The target is an ArnR1-like winged helix-turn-helix domain-containing protein from Sulfolobaceae: MMSNMGIRRERIEIIYIILNGCKEGSKKTKLMYSSGLNYQVFMRYISELENLGLIKFENGSYFLTEKGEKTLELITEYMKTRNRLMEMRRYLSELLKS

The starting binder is an antibody Fv: VH: EVQLQESGPSLVKPSQTLSLTCSVTGDSVTSKGGSWIRKFPGNKLEYMGYIIYSGRVTYHPSLKSRISITRDTSKNQYYLQLNSVTTEDTATYYCARGLYMYWGQGTSVTVSS VL: DIVLTQSPATLSVTPGDSVSLSCRASQSIGSYLHWYQQKSHESPRLLIKYVSIRESGIPSRFSGSGSGTDFTLSINSVETEDFGMYFCQQSNQDVSTFGGGTKLEIK

Modelled complex:
């Protein structure tokens, strides 16, 4: 089922947002707000990321682990490449317009 | 281009503290984590510890009682302190960005009387 | 501690040969396995991250495969510049550990 915004975000993009939000530590509510997810979906992602050892909860906030930071570096590389590809598609759409 | 350069003494006496500096150019130490790795005689590598974006540090369990890894964001440097060294700490010491691809040139440290 | 066992310790080959280097983990590390090359008098260089992702600038003759506990670095048609030490590294749990290395040398 598509989101209430009518456009489904890629799973990797959602993970990117959550991990990136944990760089400096983040409280649950602020992290959920920045992700744009409802509570039930958000907690499913959080549970998955904790089980993978990418984040941990300490002193009221979620933080990246060492494994999480290294994984986020790869995801960031993916996001940069995807954004360049999307921009190329946009330029081609302009060039191929009649 | 990101570059890392280790600096510090090449000779340290047993029981003293080894202090090394890693100077980073081309990027901020706050944009990626940093690590210290050493290579013993005989080509064995040991990952000593890691400091992440936020400044949190993880140490190799065998070193935890005598190691400290810190950074100075204004000087764009990482630091390693290793207390109570013995001849078994003789090695080439590298700093690396949390990236597995950017290593310093290494600095050779001998622990001997 | 996760122990990484590399074999063989030394691999002697002629340029143009294709070779495989083994890294075995004492417990499952998923896909958190990386490969480095270290030539004489140089710092280690990352070749492949996360089992099979070749780092930028690394020739396509290098490839990686495996999962869990058994991993392989393959070099198709070895060139003279490829001789040196090869290390695997795991980043799955605790502080990372390295394998003991494989020396790739000219026959």
């Amino acid at each position: 089922m598509m989101s209430n915004m009518g456009i489904r975000r890629e799973r990797i993009e959602i993970i990117y947002i959550i991990l990136n939000g944990c760089k400096e530590g983040s409280k649950k509510t602020k992290l959920m707000y920045s992700s744009g997810l409802n509570y039930q979906v958000f907690m499913r992602y959080i549970s998955e990321l904790e089980n993978l050892g990418l984040i941990k909860f300490e002193n009221g906030s979620y933080f990246l682990t060492e494994k999480g930071e290294k994984t986020l570096e790869l995801i960031t590389e993916y996001m940069k490449t995807r954004n360049r590809l999307m921009e190329m598609r946009r330029y081609l759409s302009e060039l191929l317009k009649s | 281009e990101v570059q890392l350069q280790e600096s510090g003494p090449s000779l340290v006496k047993p029981s003293q503290t080894l202090s090394l500096t890693c100077s980073v150019t081309g990027d901020s130490v706050t944009s990626k984590g940093g690590s210290w790795i050493r290579k013993f005689p005989g080509n064995k590598l040991e990952y000593m510890g890691y400091i992440i974006y936020s400044g949190r540090v993880t140490y190799h369990p065998s070193l935890k009682s005598r190691i400290s890894i810190t950074r100075d964001t204004s000087k764009n440097q990482y630091y390693l302190q290793l207390n109570s060294v013995t001849t078994e700490d003789t090695a080439t010491y590298y700093c690396a960005r949390g990236l597995y691809m950017y290593w310093g040139q290494g600095t050779s440290v001998t622990v001997s009387s | 501690d996760i122990v990484l066992t590399q074999s063989p310790a030394t691999l002697s080959v002629t340029p143009g040969d294709s070779v495989s280097l083994s890294c075995r983990a004492s417990q499952s590390i998923g896909s958190y396995l990386h490969w480095y090359q270290q030539k004489s008098h140089e710092s280690p260089r990352l070749l492949i991250k996360y089992v099979s992702i070749r780092e930028s600038g690394i020739p396509s003759r290098f490839s990686g495969s495996g999962s869990g506990t058994d991993f392989t670095l393959s070099i198709n048609s070895v060139e003279t510049e490829d001789f040196g030490m090869y290390f695997c590294q795991q980043s799955n749990q605790d502080v990372s550990t390295f394998g003991g290395g494989t020396k790739l040398e000219i026959k």

The site centers on a charged target helix bearing E66, K67, E69, K70 and E73, together with the preceding strand residues F63 and L64 and the loop residue T65. Antibody residues are always marked heavy or light, and unmarked residues belong to the target. Numbering runs sequentially along each chain rather than following an antibody scheme. All structures and binding effects here are model predictions, and experiments might show something different.

Each design adds mutations to the reference, the best design so far, which at first is the starting antibody.

Q: What happens when heavy Y50S and heavy S54T are made together in CDR-H2?

A: The pair is predicted to weaken binding greatly. In the reference, heavy Y50 lies against E66, E69 and K70 and hydrogen bonds to E69, while heavy S54 only grazes K23. The mutant cannot be placed reliably on the target. Losing the ring seems the likelier cause, though the two mutations are not separated.

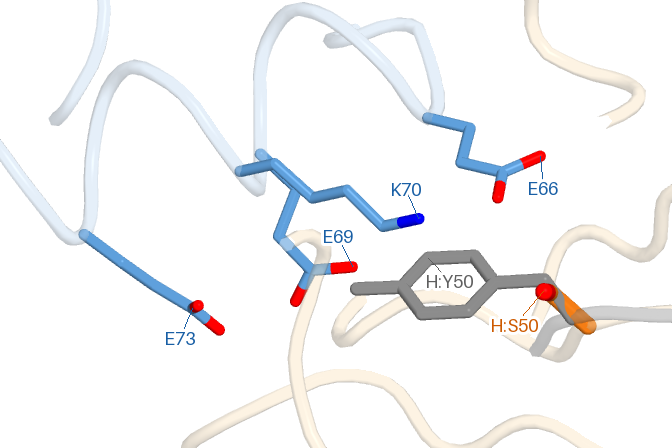
Heavy Y50S is overlaid on the reference pose, with the old side chain gray, the new one orange, and target E66, E69, K70 and E73 blue. The close-ups each come from a single predicted structure, whose polar contacts are dashed; only those that persist from model to model count as bonds in the text.

Q: How about heavy L99V in CDR-H3 with light Y50K in CDR-L2?

A: Predicted binding is again much weaker. Heavy L99 rests on E73 in the reference, and light Y50 covers L74 and hydrogen bonds to the K70 backbone. No dependable pose emerges, but a lysine near K70 could bring repulsion, and valine has less reach than leucine.

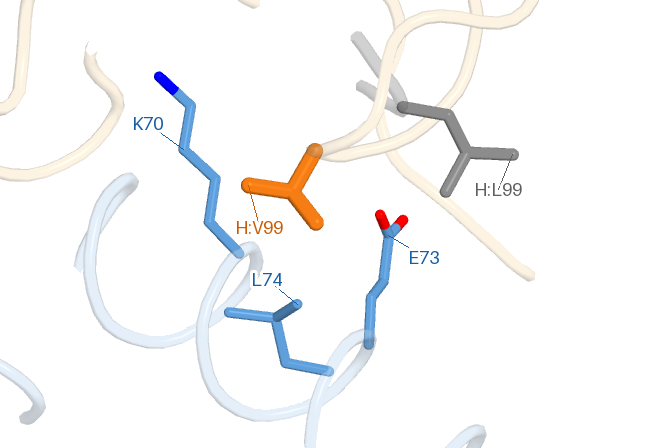
Heavy L99V is shown with target K70, E73 and L74.

Q: What do heavy I52F and heavy Y53K, neighbors in CDR-H2, do?

A: They are predicted to strengthen binding, and both enter the reference. Heavy I52 touches E66 and E69, whereas the larger phenylalanine also spreads over L64 and T65. Heavy K53 gives up the tyrosine's packing against K23 and L64 but keeps its contact and backbone hydrogen bond with E69.

Elsewhere, heavy T58, heavy L99 and light D94 pick up E66, while salt bridges from heavy R56 to E58 and light K49 to E77 disappear. Broader packing and a positive charge beside glutamates may both contribute.

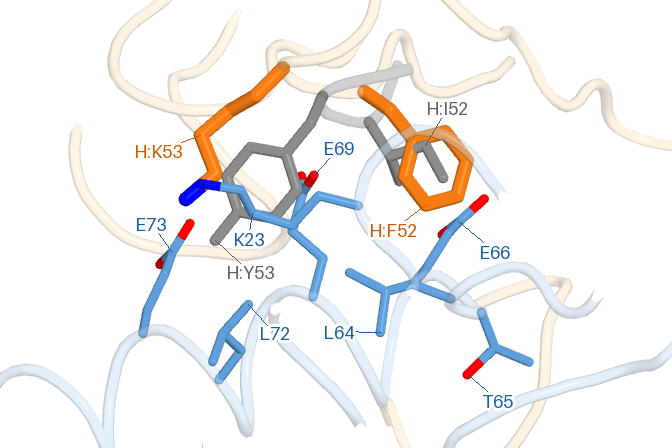
Heavy I52F and heavy Y53K appear among target residues including K23, L64, T65, E66, E69 and E73.

Q: Does exchanging one aromatic for another matter, as with light Y32W in CDR-L1?

A: Yes, it is predicted to strengthen binding greatly, and this design becomes the reference. Either ring lies against K67, but tryptophan plausibly offers a broader face to the lysine's carbon chain and charge. Nearby shifts may also count: heavy L99 reaches K67, and heavy K32 forms a salt bridge with E73, although it also approaches the positive K70.

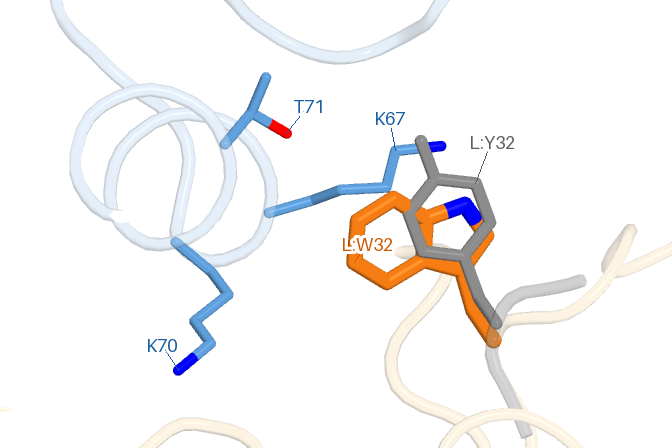
Light Y32W is shown with target K67, K70 and T71.

Q: What if CDR-H2 takes two histidines, heavy F52H and heavy S54H?

A: Binding is predicted to weaken sharply. Heavy F52 covers T65, E66 and E69 in the reference, while heavy S54 merely brushes K23 and E24. A smaller, more polar ring may cover that patch poorly, but the mutant's placement is too uncertain to tell.

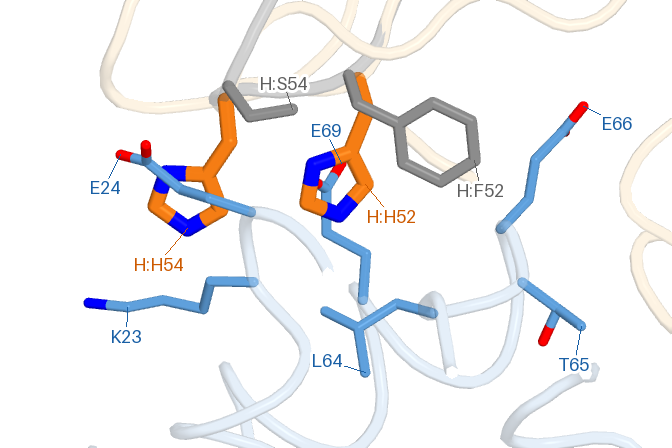
Heavy F52H and heavy S54H are overlaid on the reference pose near target K23, E24, L64, T65, E66 and E69.

Q: What follows when heavy Y100G removes a side chain from CDR-H3?

A: Predicted binding is about unchanged, so the reference stays. The tyrosine leans on K70 and hydrogen bonds to it, whereas glycine makes no lasting contact. New packing of heavy Y50 on E69 and heavy F52 on L64 may compensate, or this hold on K70 may be worth little.

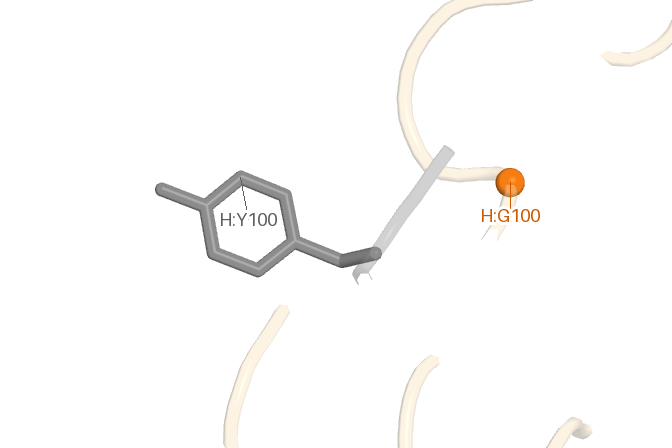
Heavy Y100G is shown with the old binder overlaid on the new pose and no target residue near enough to draw.

Q: How do two threonines fare, heavy R56T in CDR-H2 and light N92T in CDR-L3?

A: Together they are predicted to weaken binding severely. Heavy R56 normally lies along F63 and hydrogen bonds to the L64 backbone, and light N92 hydrogen bonds with K67. Short, branched threonines may fail to reach these partners, though without a trustworthy pose neither can be singled out.

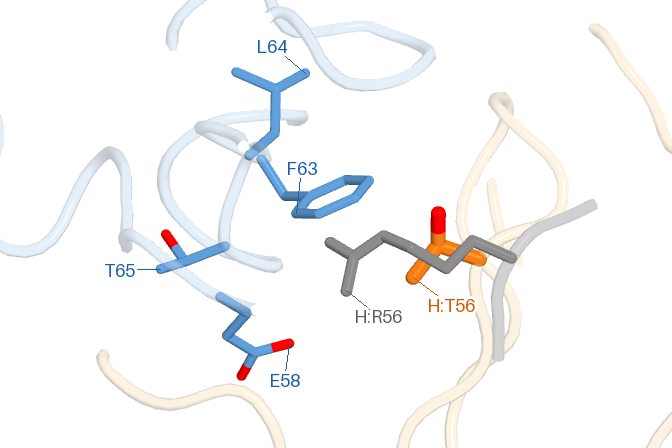
Heavy R56T is overlaid on the reference pose beside target E58, F63, L64 and T65.

Q: And heavy Y50N in CDR-H2 combined with light N92W in CDR-L3?

A: This too is predicted to weaken binding greatly, and the complex has no well-defined arrangement. Asparagine lacks the ring that heavy Y50 sets against E66 and may fall short of E69. Tryptophan replaces the small amide that light N92 offers K67. Either change could be responsible.

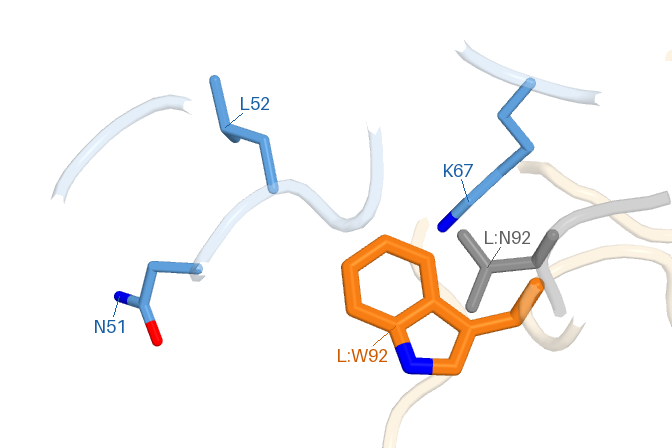
Light N92W is shown with target N51, L52 and K67.

Q: What does heavy L99S do on its own in CDR-H3?

A: It leaves predicted binding about level and is not carried forward. Leucine contacts E66, K67 and K70, while serine scarcely reaches E66. Meanwhile heavy Y50 and heavy F52 gain packing, and heavy T58 hydrogen bonds to E66. Despite its central location, the leucine appears dispensable.

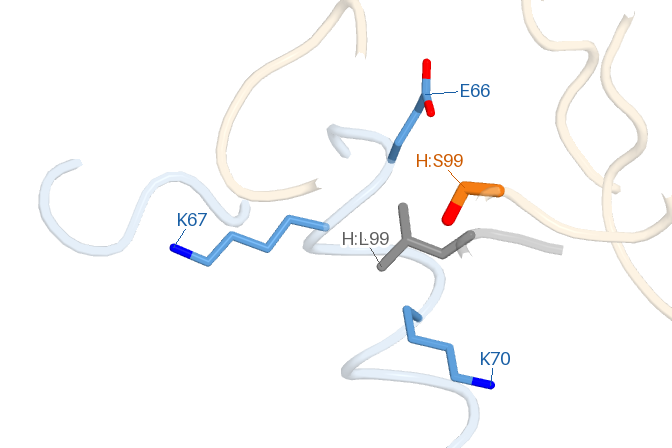
Heavy L99S appears beside target E66, K67 and K70.

Q: What comes of heavy F52Y in CDR-H2 with light D94H in CDR-L3?

A: Much weaker binding is predicted, with no credible pose. In the reference, light D94 sits against T65 and E66 and hydrogen bonds to the E66 backbone. Histidine may not fit there, or the added hydroxyl may crowd the patch that heavy F52 covers.

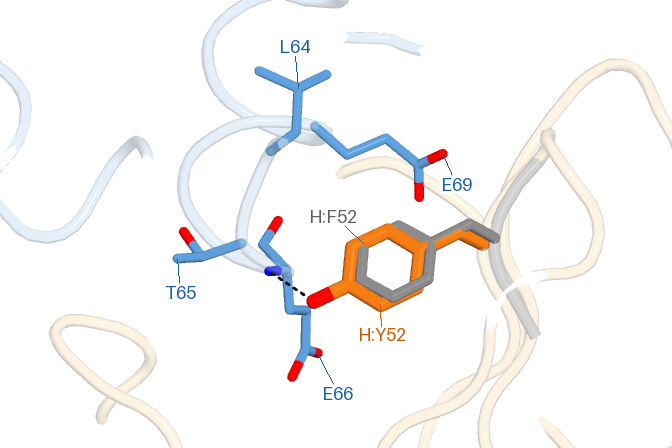
Heavy F52Y is shown with target L64, T65, E66 and E69.

Q: What if heavy Y50R in CDR-H2 accompanies heavy Y100G in CDR-H3?

A: The combination is predicted to weaken binding drastically. Since heavy Y100G alone makes little difference, suspicion falls on the arginine. A positive charge might seem suited to E66 and E69, yet it apparently cannot replace the tyrosine's ring and hydroxyl. The mutant's own contacts cannot be assigned reliably.

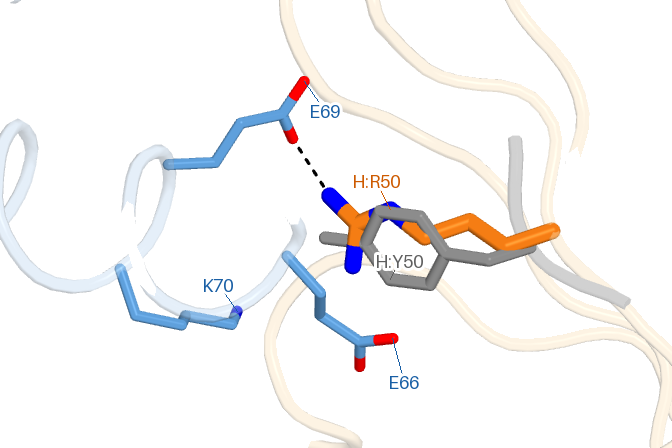
Heavy Y50R appears with target E66, E69 and K70.

Q: How does heavy Y50H, a different ring at that position, fare alone?

A: It is predicted to weaken binding greatly. Histidine still touches E66 and hydrogen bonds to E69, so the local contacts do not explain the drop. Heavy K53 does lose the packing and salt bridge it has with E73 in the reference, suggesting that the longer tyrosine helps seat the whole loop.

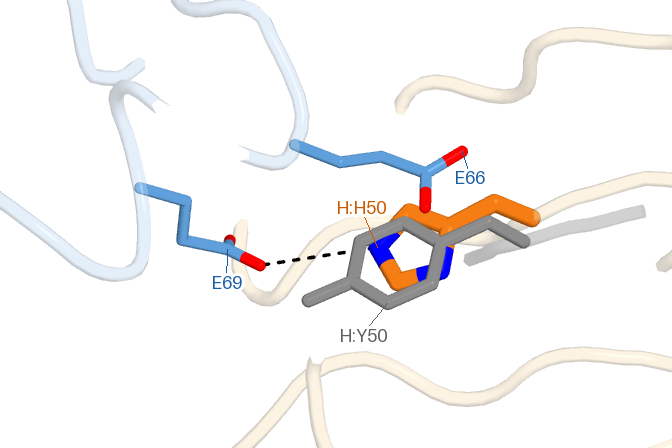
Heavy Y50H is shown beside target E66 and E69.

Q: What about heavy K32R in CDR-H1 with the reversion light W32Y in CDR-L1?

A: These are predicted to weaken binding. Arginine only skims E73, where heavy K32 makes a salt bridge, and tyrosine still meets K67 with a smaller ring. The result agrees with the earlier advantage of tryptophan, leaving the arginine's share uncertain.

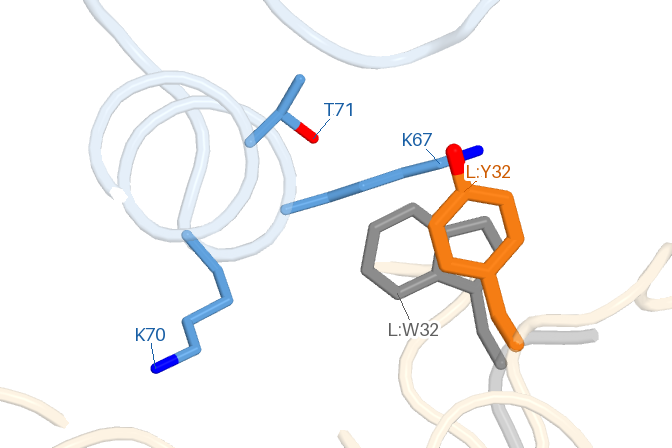
Light W32Y appears with target K67, K70 and T71.

Q: What happens when light D94S removes a negative charge from CDR-L3?

A: Binding is predicted to weaken. Serine hydrogen bonds to E66 and avoids placing two acids together, but it loses the aspartate's packing on T65 and E66 and its bond to the E66 backbone. Aspartate often suits the exposed backbone amides at the start of a helix, which may outweigh the repulsion here.

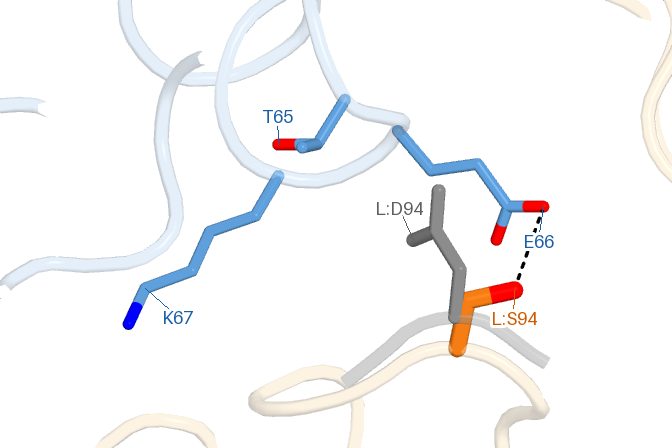
Light D94S is shown with target T65, E66 and K67.

Q: How do light W32Q in CDR-L1 and light S91Q in CDR-L3 work together?

A: The prediction is weaker binding. Light Q32 still touches K67, and light Q91 reaches K70 where the serine only grazes K67. However, heavy Y100 loses its hydrogen bond to K70. The new contact may not repay the loss of the aromatic face, though neither mutation is tested alone.

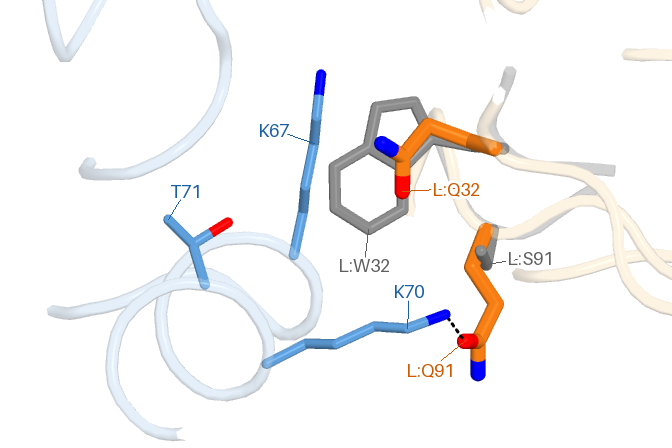
Light W32Q and light S91Q appear with target K67, K70 and T71.

Q: What does heavy T58N do in CDR-H2?

A: It is predicted to strengthen binding and joins the reference. Threonine hardly contacts E66 in the preceding reference and bonds to it only in some other designs. Asparagine makes that hydrogen bond, perhaps more comfortably because its polar group extends farther. The gain comes despite lost packing of heavy Y47 on E66 and heavy L99 on K67.

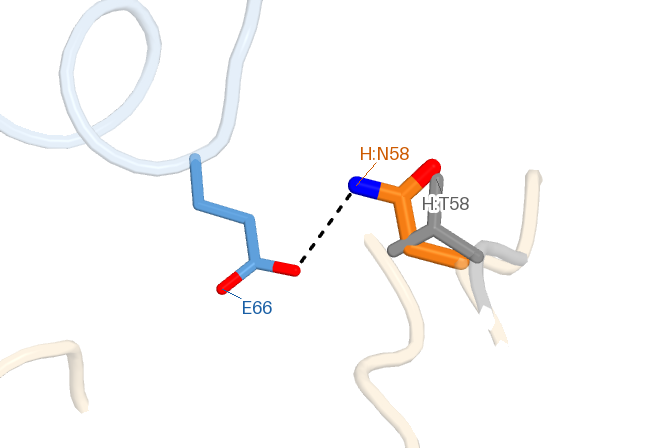
Heavy T58N is shown beside target E66.

Q: What about two longer side chains, heavy L99M in CDR-H3 and light D94E in CDR-L3?

A: They are predicted to weaken binding, so the reference stands. Methionine keeps the leucine's contact with K70 but loses E66. Glutamate retains the aspartate's contacts and adds a salt bridge to K56, while light N92 loses its backbone hydrogen bond to K67. The extra salt bridge apparently does not offset the losses, whichever mutation causes them.

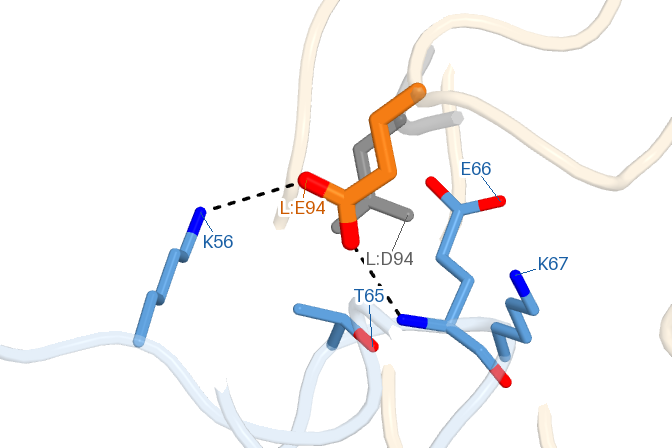
Light D94E appears with target K56, T65, E66 and K67.

The best design overall carries heavy I52F, heavy Y53K, heavy T58N and light Y32W, and is predicted to bind much more strongly than the start: VH: EVQLQESGPSLVKPSQTLSLTCSVTGDSVTSKGGSWIRKFPGNKLEYMGYIFKSGRVNYHPSLKSRISITRDTSKNQYYLQLNSVTTEDTATYYCARGLYMYWGQGTSVTVSS VL: DIVLTQSPATLSVTPGDSVSLSCRASQSIGSWLHWYQQKSHESPRLLIKYVSIRESGIPSRFSGSGSGTDFTLSINSVETEDFGMYFCQQSNQDVSTFGGGTKLEIK

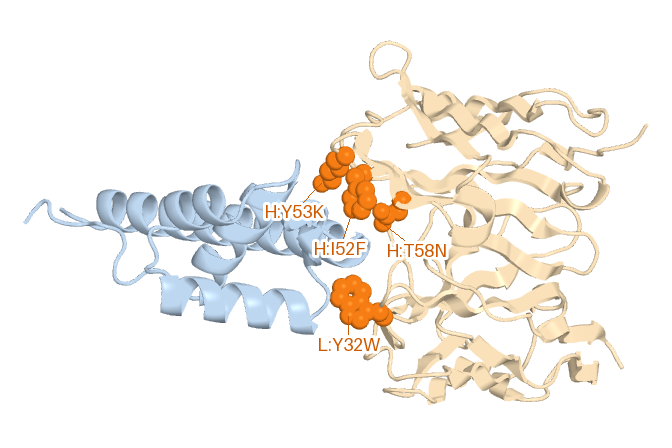
The whole final complex shows the target in pale blue, the binder in pale orange and the side chains that differ from the start as orange spheres.

Against this target, the predictions favor aromatic rings laid over the charged helix, with hydrogen bonds around them. The clearest preferences are tyrosine at heavy 50, facing E66 and E69, tryptophan at light 32 over K67, and asparagine at heavy 58 reaching E66. Heavy F52, spanning L64 to E69, and heavy K53, beside E69 and E73, are favored as a pair. Aspartate at light 94 suits the start of the helix despite its charge.

The predictions also support keeping heavy K32 near E73, heavy R56 along F63 and L64, and light N92 at K67, although that evidence comes only from paired mutations. Heavy 99 and heavy 100 each tolerate a much smaller residue. The changes to avoid are replacing heavy Y50, shrinking light W32, and trading a close fit for apparently better charge matching. Polar rings at heavy 52 also look risky, though they appear only alongside other mutations.